# Editing an antibody Fv against a MerR-family regulator

The surface covered by this antibody Fv was mostly helical: helices near the target's N-terminus, the short loop joining them, and a helical stretch farther along the chain. The target was a MerR-family DNA-binding transcriptional regulator from Pseudonocardiaceae.

Target sequence: MKIGELARTTGVSPRLLRYYEEQGLLVSHRVGTGHRRYAADAPTVVGHIRTLLAAGLPTSVIRGVLPCVTGAGPRLHECVVGVLRDQLRGVDERIGALRQTRAALADLLATAEQHHDTDQDVDQDTPDQRQTAPVVRSVA

Starting Fv: VH: EVQLVESGGGLVQPGGSLRLSCAASGFTLSDYWMHWVRQAPGKGLEWVGAIYSEDDITNYADSVKGRFTISADTSKNTAYLQMNSLRAEDTAVYYCARFDEDSVFLIFDYWGQGTLVTVSS VL: DIQMTQSPSSLSASVGDRVTITCRASQVIHIFLAWYQQKPGKAPKLLIYAAAILQSGVPSRFSGSGSGTDFTLTISSLQPEDFATYYCQQNLYLPWTFGQGTKVEIK

Backbone model:
Amino acid sequence: MKIGELARTTGVSPRLLRYYEEQGLLVSHRVGTGHRRYAADAPTVVGHIRTLLAAGLPTSVIRGVLPCVTGAGPRLHECVVGVLRDQLRGVDERIGALRQTRAALADLLATAEQHHDTDQDVDQDTPDQRQTAPVVRSVA
Amino acid sequence: EVQLVESGGGLVQPGGSLRLSCAASGFTLSDYWMHWVRQAPGKGLEWVGAIYSEDDITNYADSVKGRFTISADTSKNTAYLQMNSLRAEDTAVYYCARFDEDSVFLIFDYWGQGTLVTVSS
Amino acid sequence: DIQMTQSPSSLSASVGDRVTITCRASQVIHIFLAWYQQKPGKAPKLLIYAAAILQSGVPSRFSGSGSGTDFTLTISSLQPEDFATYYCQQNLYLPWTFGQGTKVEIK
Repeated sequence: MKIGELARTTGVSPRLLRYYEEQGLLVSHRVGTGHRRYAADAPTVVGHIRTLLAAGLPTSVIRGVLPCVTGAGPRLHECVVGVLRDQLRGVDERIGALRQTRAALADLLATAEQHHDTDQDVDQDTPDQRQTAPVVRSVA
Repeated sequence: EVQLVESGGGLVQPGGSLRLSCAASGFTLSDYWMHWVRQAPGKGLEWVGAIYSEDDITNYADSVKGRFTISADTSKNTAYLQMNSLRAEDTAVYYCARFDEDSVFLIFDYWGQGTLVTVSS
Repeated sequence: DIQMTQSPSSLSASVGDRVTITCRASQVIHIFLAWYQQKPGKAPKLLIYAAAILQSGVPSRFSGSGSGTDFTLTISSLQPEDFATYYCQQNLYLPWTFGQGTKVEIK
């Protein structure tokens, strides 16, 4: 099919479809009139590309797993499961780090609000310099 | 400032025709999917169709296919909805909306204020 | 077509209340869900996209959650300007479809 038909059936602009091709995620061939042609399963492949991008996968990872997931169905093949598990583990680790940063900021805010509410310094519950510096830097 | 202004709504008899306009400002209309979404009185939102005018690509909801035609005039930065063979169930406020097409997500980020179409005998 | 079902169809609440609205898709849409607010006589306004990301200029009392088929919009502390109708919308597959709406009214 031509790029215009692919855009019509997917609701994705030709500009974005060309971007997917430039990133190596979508494949076309030049036939006859020199126009680009896409395979009959291209609308399904576009759906997979959008789904994997929405999951936060880098384009390099998506290029590696698309051959495993390309086909008629939305099902993921076993060859991609290991890659997705590794990506999910990395995301879970980042969430854990962000939760620790959030907790530290919440503690600092509570301490500052106690000083404001009492018009007086709060006793030595304020985190020391070593504790706050490393957490702040890891967030930045 | 991004703005969308619909016009051309009014009262029309069943089987009649009406043409709506969506004048865009603050952006180049041909760079975006432009959509029509309608809302019958007291009802929810229904997607009608869209145009990507740079490439003259259109698509339509099944409920309007063959009766409605979407076009654009890029020199006026305006999209159009030609409605033919109108039915009572086409009575609605018609909105035009811009579809922001980032690399991942597709969203209606700007809407016009709408124009009312009433189809009654 | 992907059907979007909201619950409840309407609710009454007071200023300061926590409000929760749910949206269910008839098939998996991953995170391809947007939430819109519509006040009477006005066009819809985008609040949240990608299930949980706030649009620029939207107050932080609004939040979204969910993935797959079940989604939630939460208003943590309802304000007078939040009395409106809320719509979810899927944008994974054509045709683009909306929930039937949830009207949030003053108690």

All structures and binding outcomes here were predicted by computation, and none came from an assay. Each candidate was built on the template, the best design up to that point. Binder residues are marked HC (heavy chain) or LC (light chain) and numbered sequentially along each chain; unmarked residues belong to the target.

## Candidate 1

The edit was HC Val104 to Asp, in CDR-H3, where valine rested against Leu53 and Ala54. The variant was predicted to perform worse than the template and was dropped. Aspartate kept only the Leu53 contact, and its charge probably suited this nonpolar patch poorly.

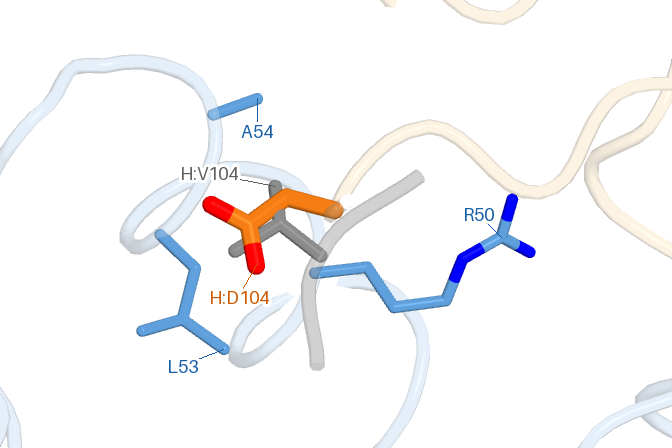
HC Val104 (gray) to Asp (orange), with the target's Arg50, Leu53 and Ala54 in blue. These views use one predicted model apiece and draw its polar contacts as dashes; some don't hold up in repeat predictions, and the text doesn't count them.

## Candidate 2

HC Leu106 to Phe changed a CDR-H3 residue lying against Arg50. With this edit, the Fv was expected to bind better, and it became the template. The ring retained Arg50 and also reached Val12 and Leu16, suggesting that it filled hydrophobic space that leucine had left open.

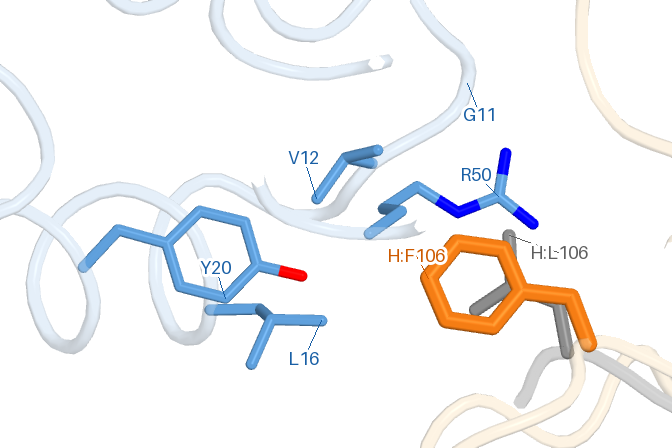
HC Leu106 to Phe, with Val12, Leu16, Tyr20 and Arg50.

## Candidate 3

HC Tyr52 to Phe, HC Val104 to Thr and HC Phe106 to Ile came together. The tyrosine had touched Ser13 and Pro14, the valine Leu53 and Ala54, and the phenylalanine Val12, Leu16 and Arg50. With these in place, modelled binding was weaker, so the template stayed. The first two positions kept their partners, while isoleucine held only Arg50. That shorter reach was a plausible cause, though no edit was isolated.

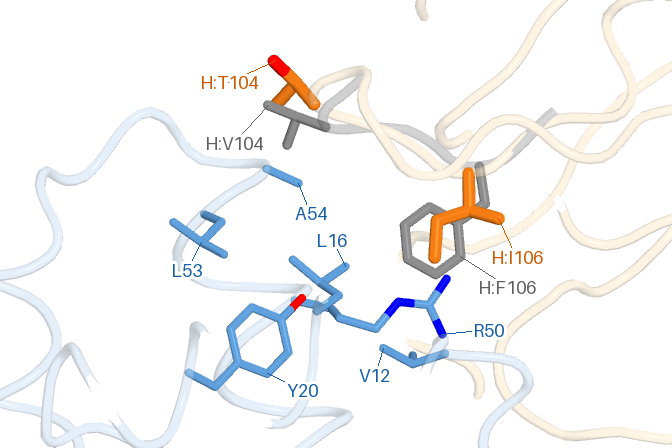
HC Phe106 to Ile and HC Val104 to Thr, with Val12, Leu16, Arg50, Leu53 and Ala54.

## Candidate 4

HC Tyr52 to Gly removed the CDR-H2 ring covering Ser13 and Pro14. As modelled, it appeared to impair binding and was discarded. Glycine made no lasting contact, and HC Trp33 lost Ala7 and Gly11. Removing the ring with nothing to compensate may have loosened the neighboring loop too.

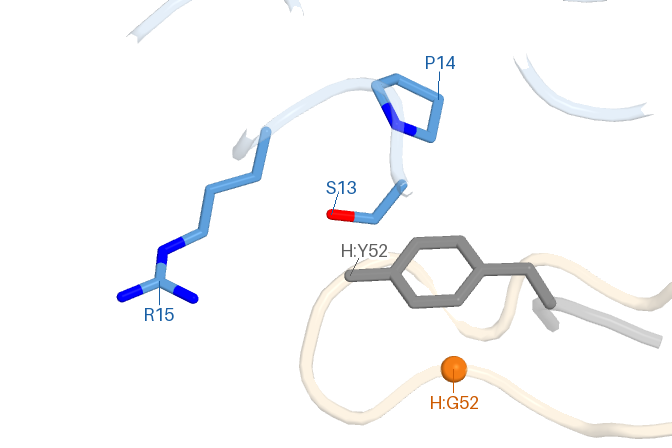
HC Tyr52 to Gly, with Ser13, Pro14 and Arg15.

## Candidate 5

HC Phe105 to Leu altered a CDR-H3 contact with Ala54. The prediction left the Fv about as potent as the template, which was retained. Leucine had no stable partner, so this ring's contact was probably dispensable, or offset by new hydrogen bonds from CDR-L3.

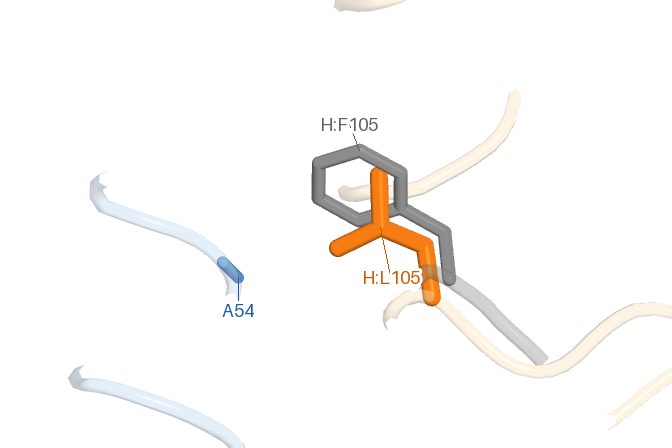
HC Phe105 to Leu, with Ala54.

## Candidate 6

HC Ile57 to Thr was paired with LC Tyr93 to Phe. The CDR-H2 isoleucine had leaned on Arg8 and Pro14, while the CDR-L3 tyrosine grazed Pro43 and Gly47. Taken together, the edits appeared to disfavor predicted binding, and neither was kept. Phenylalanine settled against Thr10 and Pro43, but threonine merely brushed Pro14. Lost nonpolar contact there may have contributed, although either edit could have been responsible.

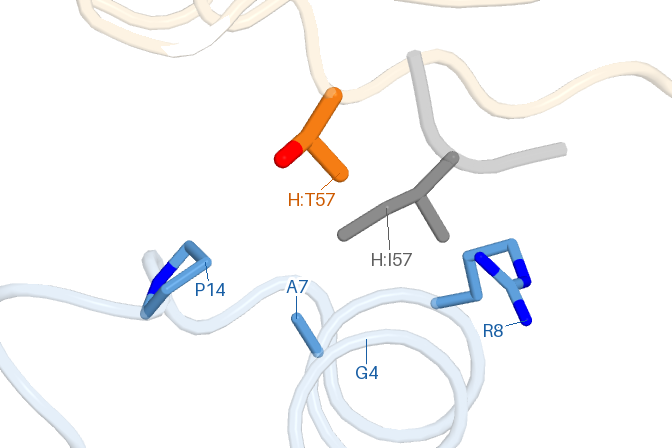
HC Ile57 to Thr, with Gly4, Ala7, Arg8 and Pro14.

## Candidate 7

The edits were HC Asp31 to Gly, in CDR-H1, and HC Asn59 to Ser, in CDR-H2. The aspartate's backbone had hydrogen-bonded to Arg15, and the asparagine to the Arg8 backbone. The variant's computed performance was on par with the template, which stayed. Both bonds disappeared, so they were perhaps minor, or balanced by closer contact from LC Tyr93.

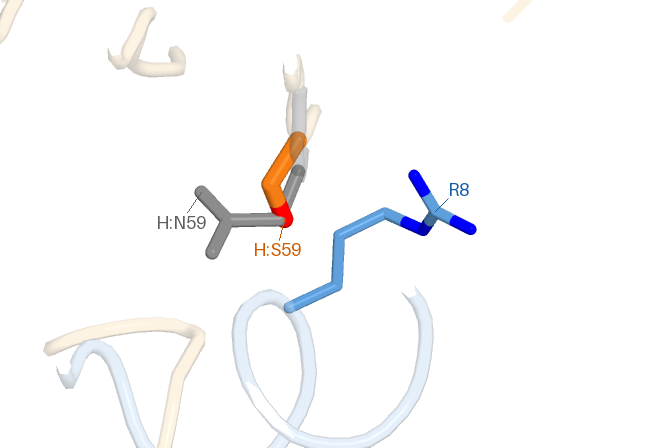
HC Asn59 to Ser, with Arg8.

## Candidate 8

HC Val104 to Leu enlarged the side chain touching Leu53 and Ala54. Once edited, the Fv was predicted to bind about equally well, and valine remained. Leucine only skimmed Leu53. Read beside the aspartate result, this suggested that avoiding negative charge mattered more here than snug packing.

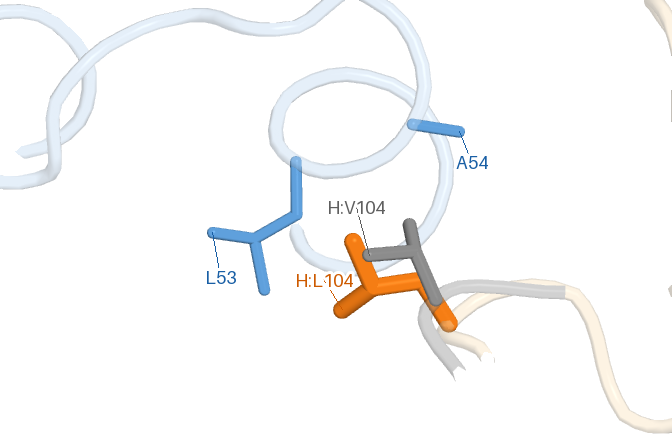
HC Val104 to Leu, with Leu53 and Ala54.

## Candidate 9

This candidate combined HC Trp33 to Gln, HC Tyr52 to Pro and HC Ile57 to Phe. The CDR-H1 tryptophan had covered Ala7 and the Gly11–Ser13 loop, hydrogen-bonding to the Gly11 backbone. The tyrosine had met Ser13 and Pro14, and the isoleucine Arg8 and Pro14. With all three in place, predicted binding was about the same, and none was adopted. Glutamine made only glancing contact and proline nothing persistent, but phenylalanine spread across Gly4, Ala7, Arg8 and Pro14. That coverage, or a new salt bridge from HC Glu101 to Arg15, may have repaid the losses.

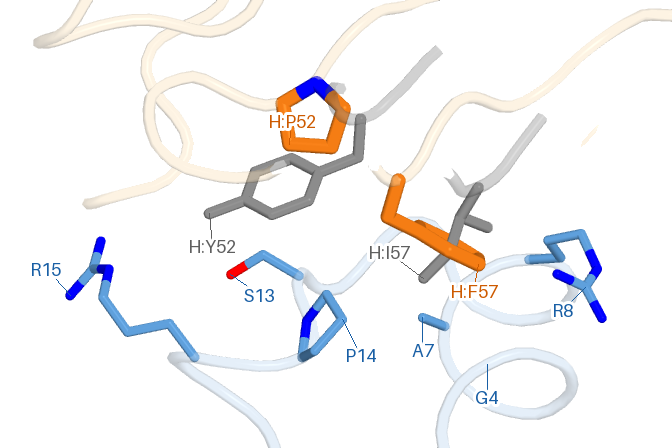
HC Ile57 to Phe and HC Tyr52 to Pro, with Gly4, Ala7, Arg8, Ser13 and Pro14.

## Candidate 10

HC Asp55 to Glu accompanied HC Phe106 to Tyr. The CDR-H2 aspartate had touched Pro14 and formed a salt bridge with Arg18; the ring had met Val12, Leu16 and Arg50. The modelled pair appeared to impair binding and was set aside. Glutamate preserved its predecessor's contacts, whereas tyrosine lost Val12 and hydrogen-bonded to Tyr20. Burying a hydroxyl may have cost more than that bond returned, though glutamate could not be ruled out.

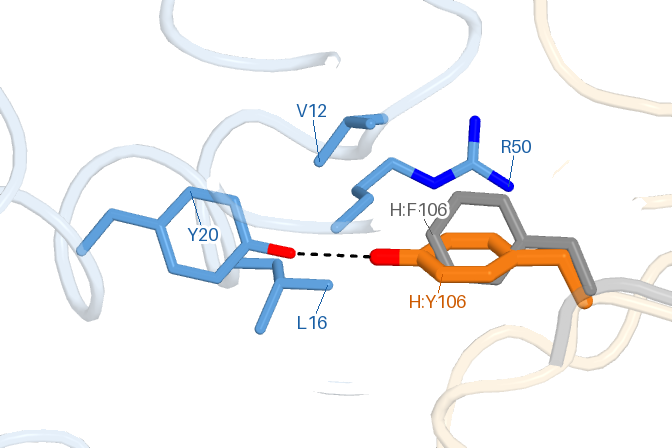
HC Phe106 to Tyr, with Val12, Leu16, Tyr20 and Arg50.

## Candidate 11

HC Glu101 to Asn was combined with HC Phe106 to Tyr, again changing the ring on Val12, Leu16 and Arg50. The CDR-H3 glutamate had lain against Ser13 and Leu16, hydrogen-bonding to both the backbone and side chain of Ser13. The edits were predicted to render the Fv far less potent and were rejected. Asparagine kept only the side-chain bond, while tyrosine bonded to Tyr20 but lost Val12 and Leu16. The large drop may have reflected both positions withdrawing from the same patch.

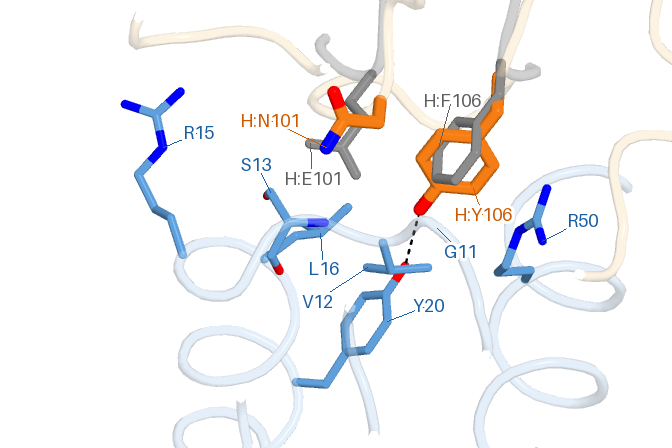
HC Phe106 to Tyr and HC Glu101 to Asn, with Val12, Ser13, Leu16, Tyr20 and Arg50.

## Candidate 12

HC Asp102 to Ser came with LC Tyr93 to Lys. The CDR-H3 aspartate had formed a salt bridge with Arg15, and the tyrosine had lightly touched Pro43 and Gly47. Together, the edits appeared to favor computed binding, and both entered the template. Neither new residue held a steady contact, although HC Ile57 regained Gly4. The contacts did not readily explain the gain.

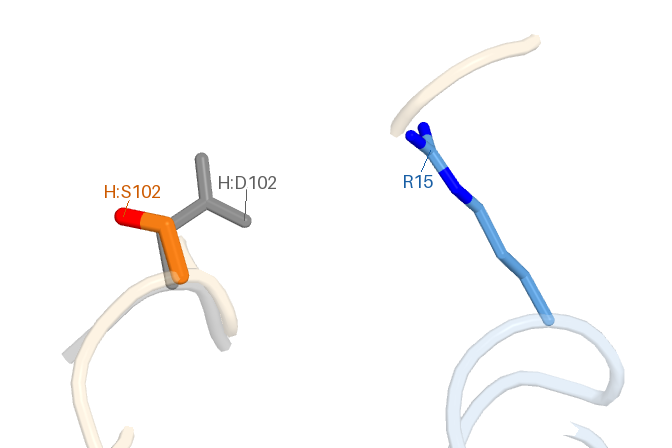
HC Asp102 to Ser, with Arg15.

## Candidate 13

LC Lys93 to Phe replaced a residue with no consistent target partner. This variant performed worse than the template in the prediction, so lysine stayed. Phenylalanine also found no partner, and LC Leu94 lost Thr10. An unengaged hydrophobic ring may have been a liability in this setting.

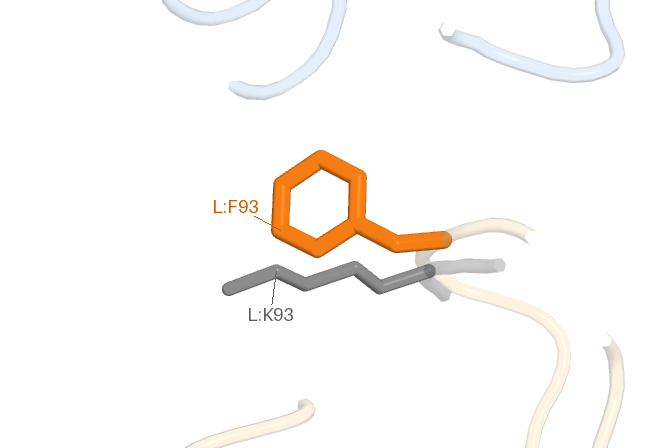
LC Lys93 to Phe, with no target residue near enough to draw.

## Candidate 14

HC Asn59 to Ser was joined by LC Phe32 to Gly. The asparagine had bonded to the Arg8 backbone, and the CDR-L1 ring had lain across Arg50, Thr51 and Ala54. With both in place, predicted binding was far weaker, and the template stood. Serine kept the bond, but glycine lost the ring's contacts. Because serine had been tolerated in candidate 7, the missing ring was the likelier cause.

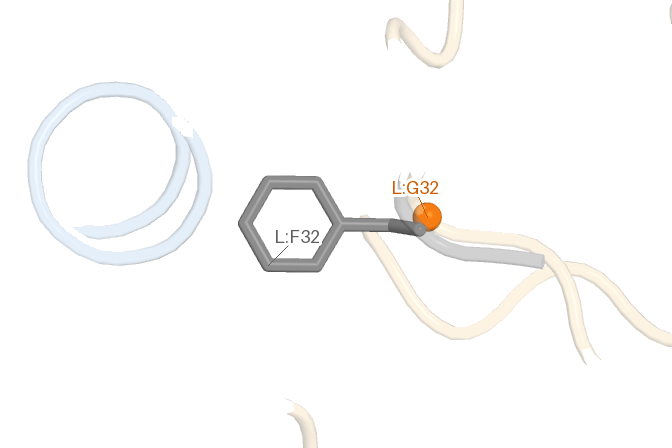
LC Phe32 to Gly, with the old binder overlaid on the new pose and no target residue close enough to draw.

## Candidate 15

The edits were LC Phe32 to Trp, LC Lys93 to Phe and LC Trp96 to Phe. The old phenylalanine had covered Arg50, Thr51 and Ala54, the lysine had no regular partner, and the CDR-L3 tryptophan had grazed Thr10, Gly11 and Arg50. Modelled together, they appeared to enhance binding, and all were kept. LC Trp32 preserved the packing and added a hydrogen bond to Thr51. LC Phe93 now reached Thr10 and Pro43, while LC Phe96 remained marginal. Hydrogen bonds also formed from LC Asn91 to Arg50 and between the LC Leu94 and Thr9 backbones, although HC Phe106 lost Val12. The light chain may have seated better as a whole, but no single edit could be credited.

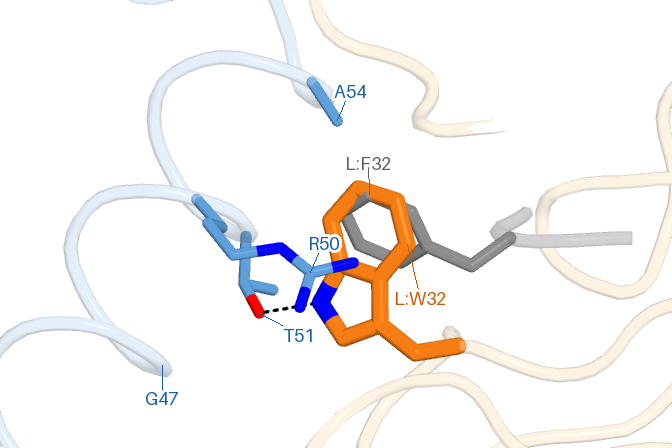
LC Phe32 to Trp, with Gly47, Arg50, Thr51 and Ala54.

## The resulting design

Candidate 15 was the best overall, with a confidently modelled interface and far better predicted binding than the start. It carried HC Asp102 to Ser, HC Leu106 to Phe, LC Phe32 to Trp, LC Tyr93 to Phe and LC Trp96 to Phe.

Final Fv: VH: EVQLVESGGGLVQPGGSLRLSCAASGFTLSDYWMHWVRQAPGKGLEWVGAIYSEDDITNYADSVKGRFTISADTSKNTAYLQMNSLRAEDTAVYYCARFDESSVFFIFDYWGQGTLVTVSS VL: DIQMTQSPSSLSASVGDRVTITCRASQVIHIWLAWYQQKPGKAPKLLIYAAAILQSGVPSRFSGSGSGTDFTLTISSLQPEDFATYYCQQNLFLPFTFGQGTKVEIK

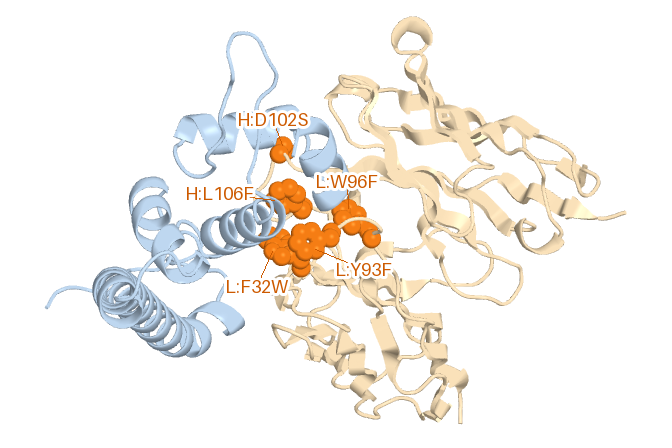
The whole final complex, with the target pale blue, the binder pale orange and side chains differing from the start as orange spheres.

## What this target wants

The predictions favored aromatic rings around Arg50: phenylalanine at HC 106, reaching Leu16, and a large ring at LC 32, across Thr51 and Ala54. Around Ser13 and Pro14, they favored keeping the hydrogen-bonding HC Glu101 and bulky cover from HC Trp33, HC Tyr52 and HC Ile57, though an alternative with phenylalanine at HC 57 did about as well. HC 104 suited a nonpolar side chain, HC 105 tolerated leucine, and HC 102 did not appear to need its salt bridge.

The predictions argued against aspartate at HC 104 and glycine at HC 52. On evidence from combined edits, they also disfavored glycine at LC 32, asparagine at HC 101, and isoleucine or tyrosine at HC 106. Phenylalanine at LC 93 depended on context: it was disfavored alone, yet belonged to the best predicted design when LC 32 and LC 96 changed with it.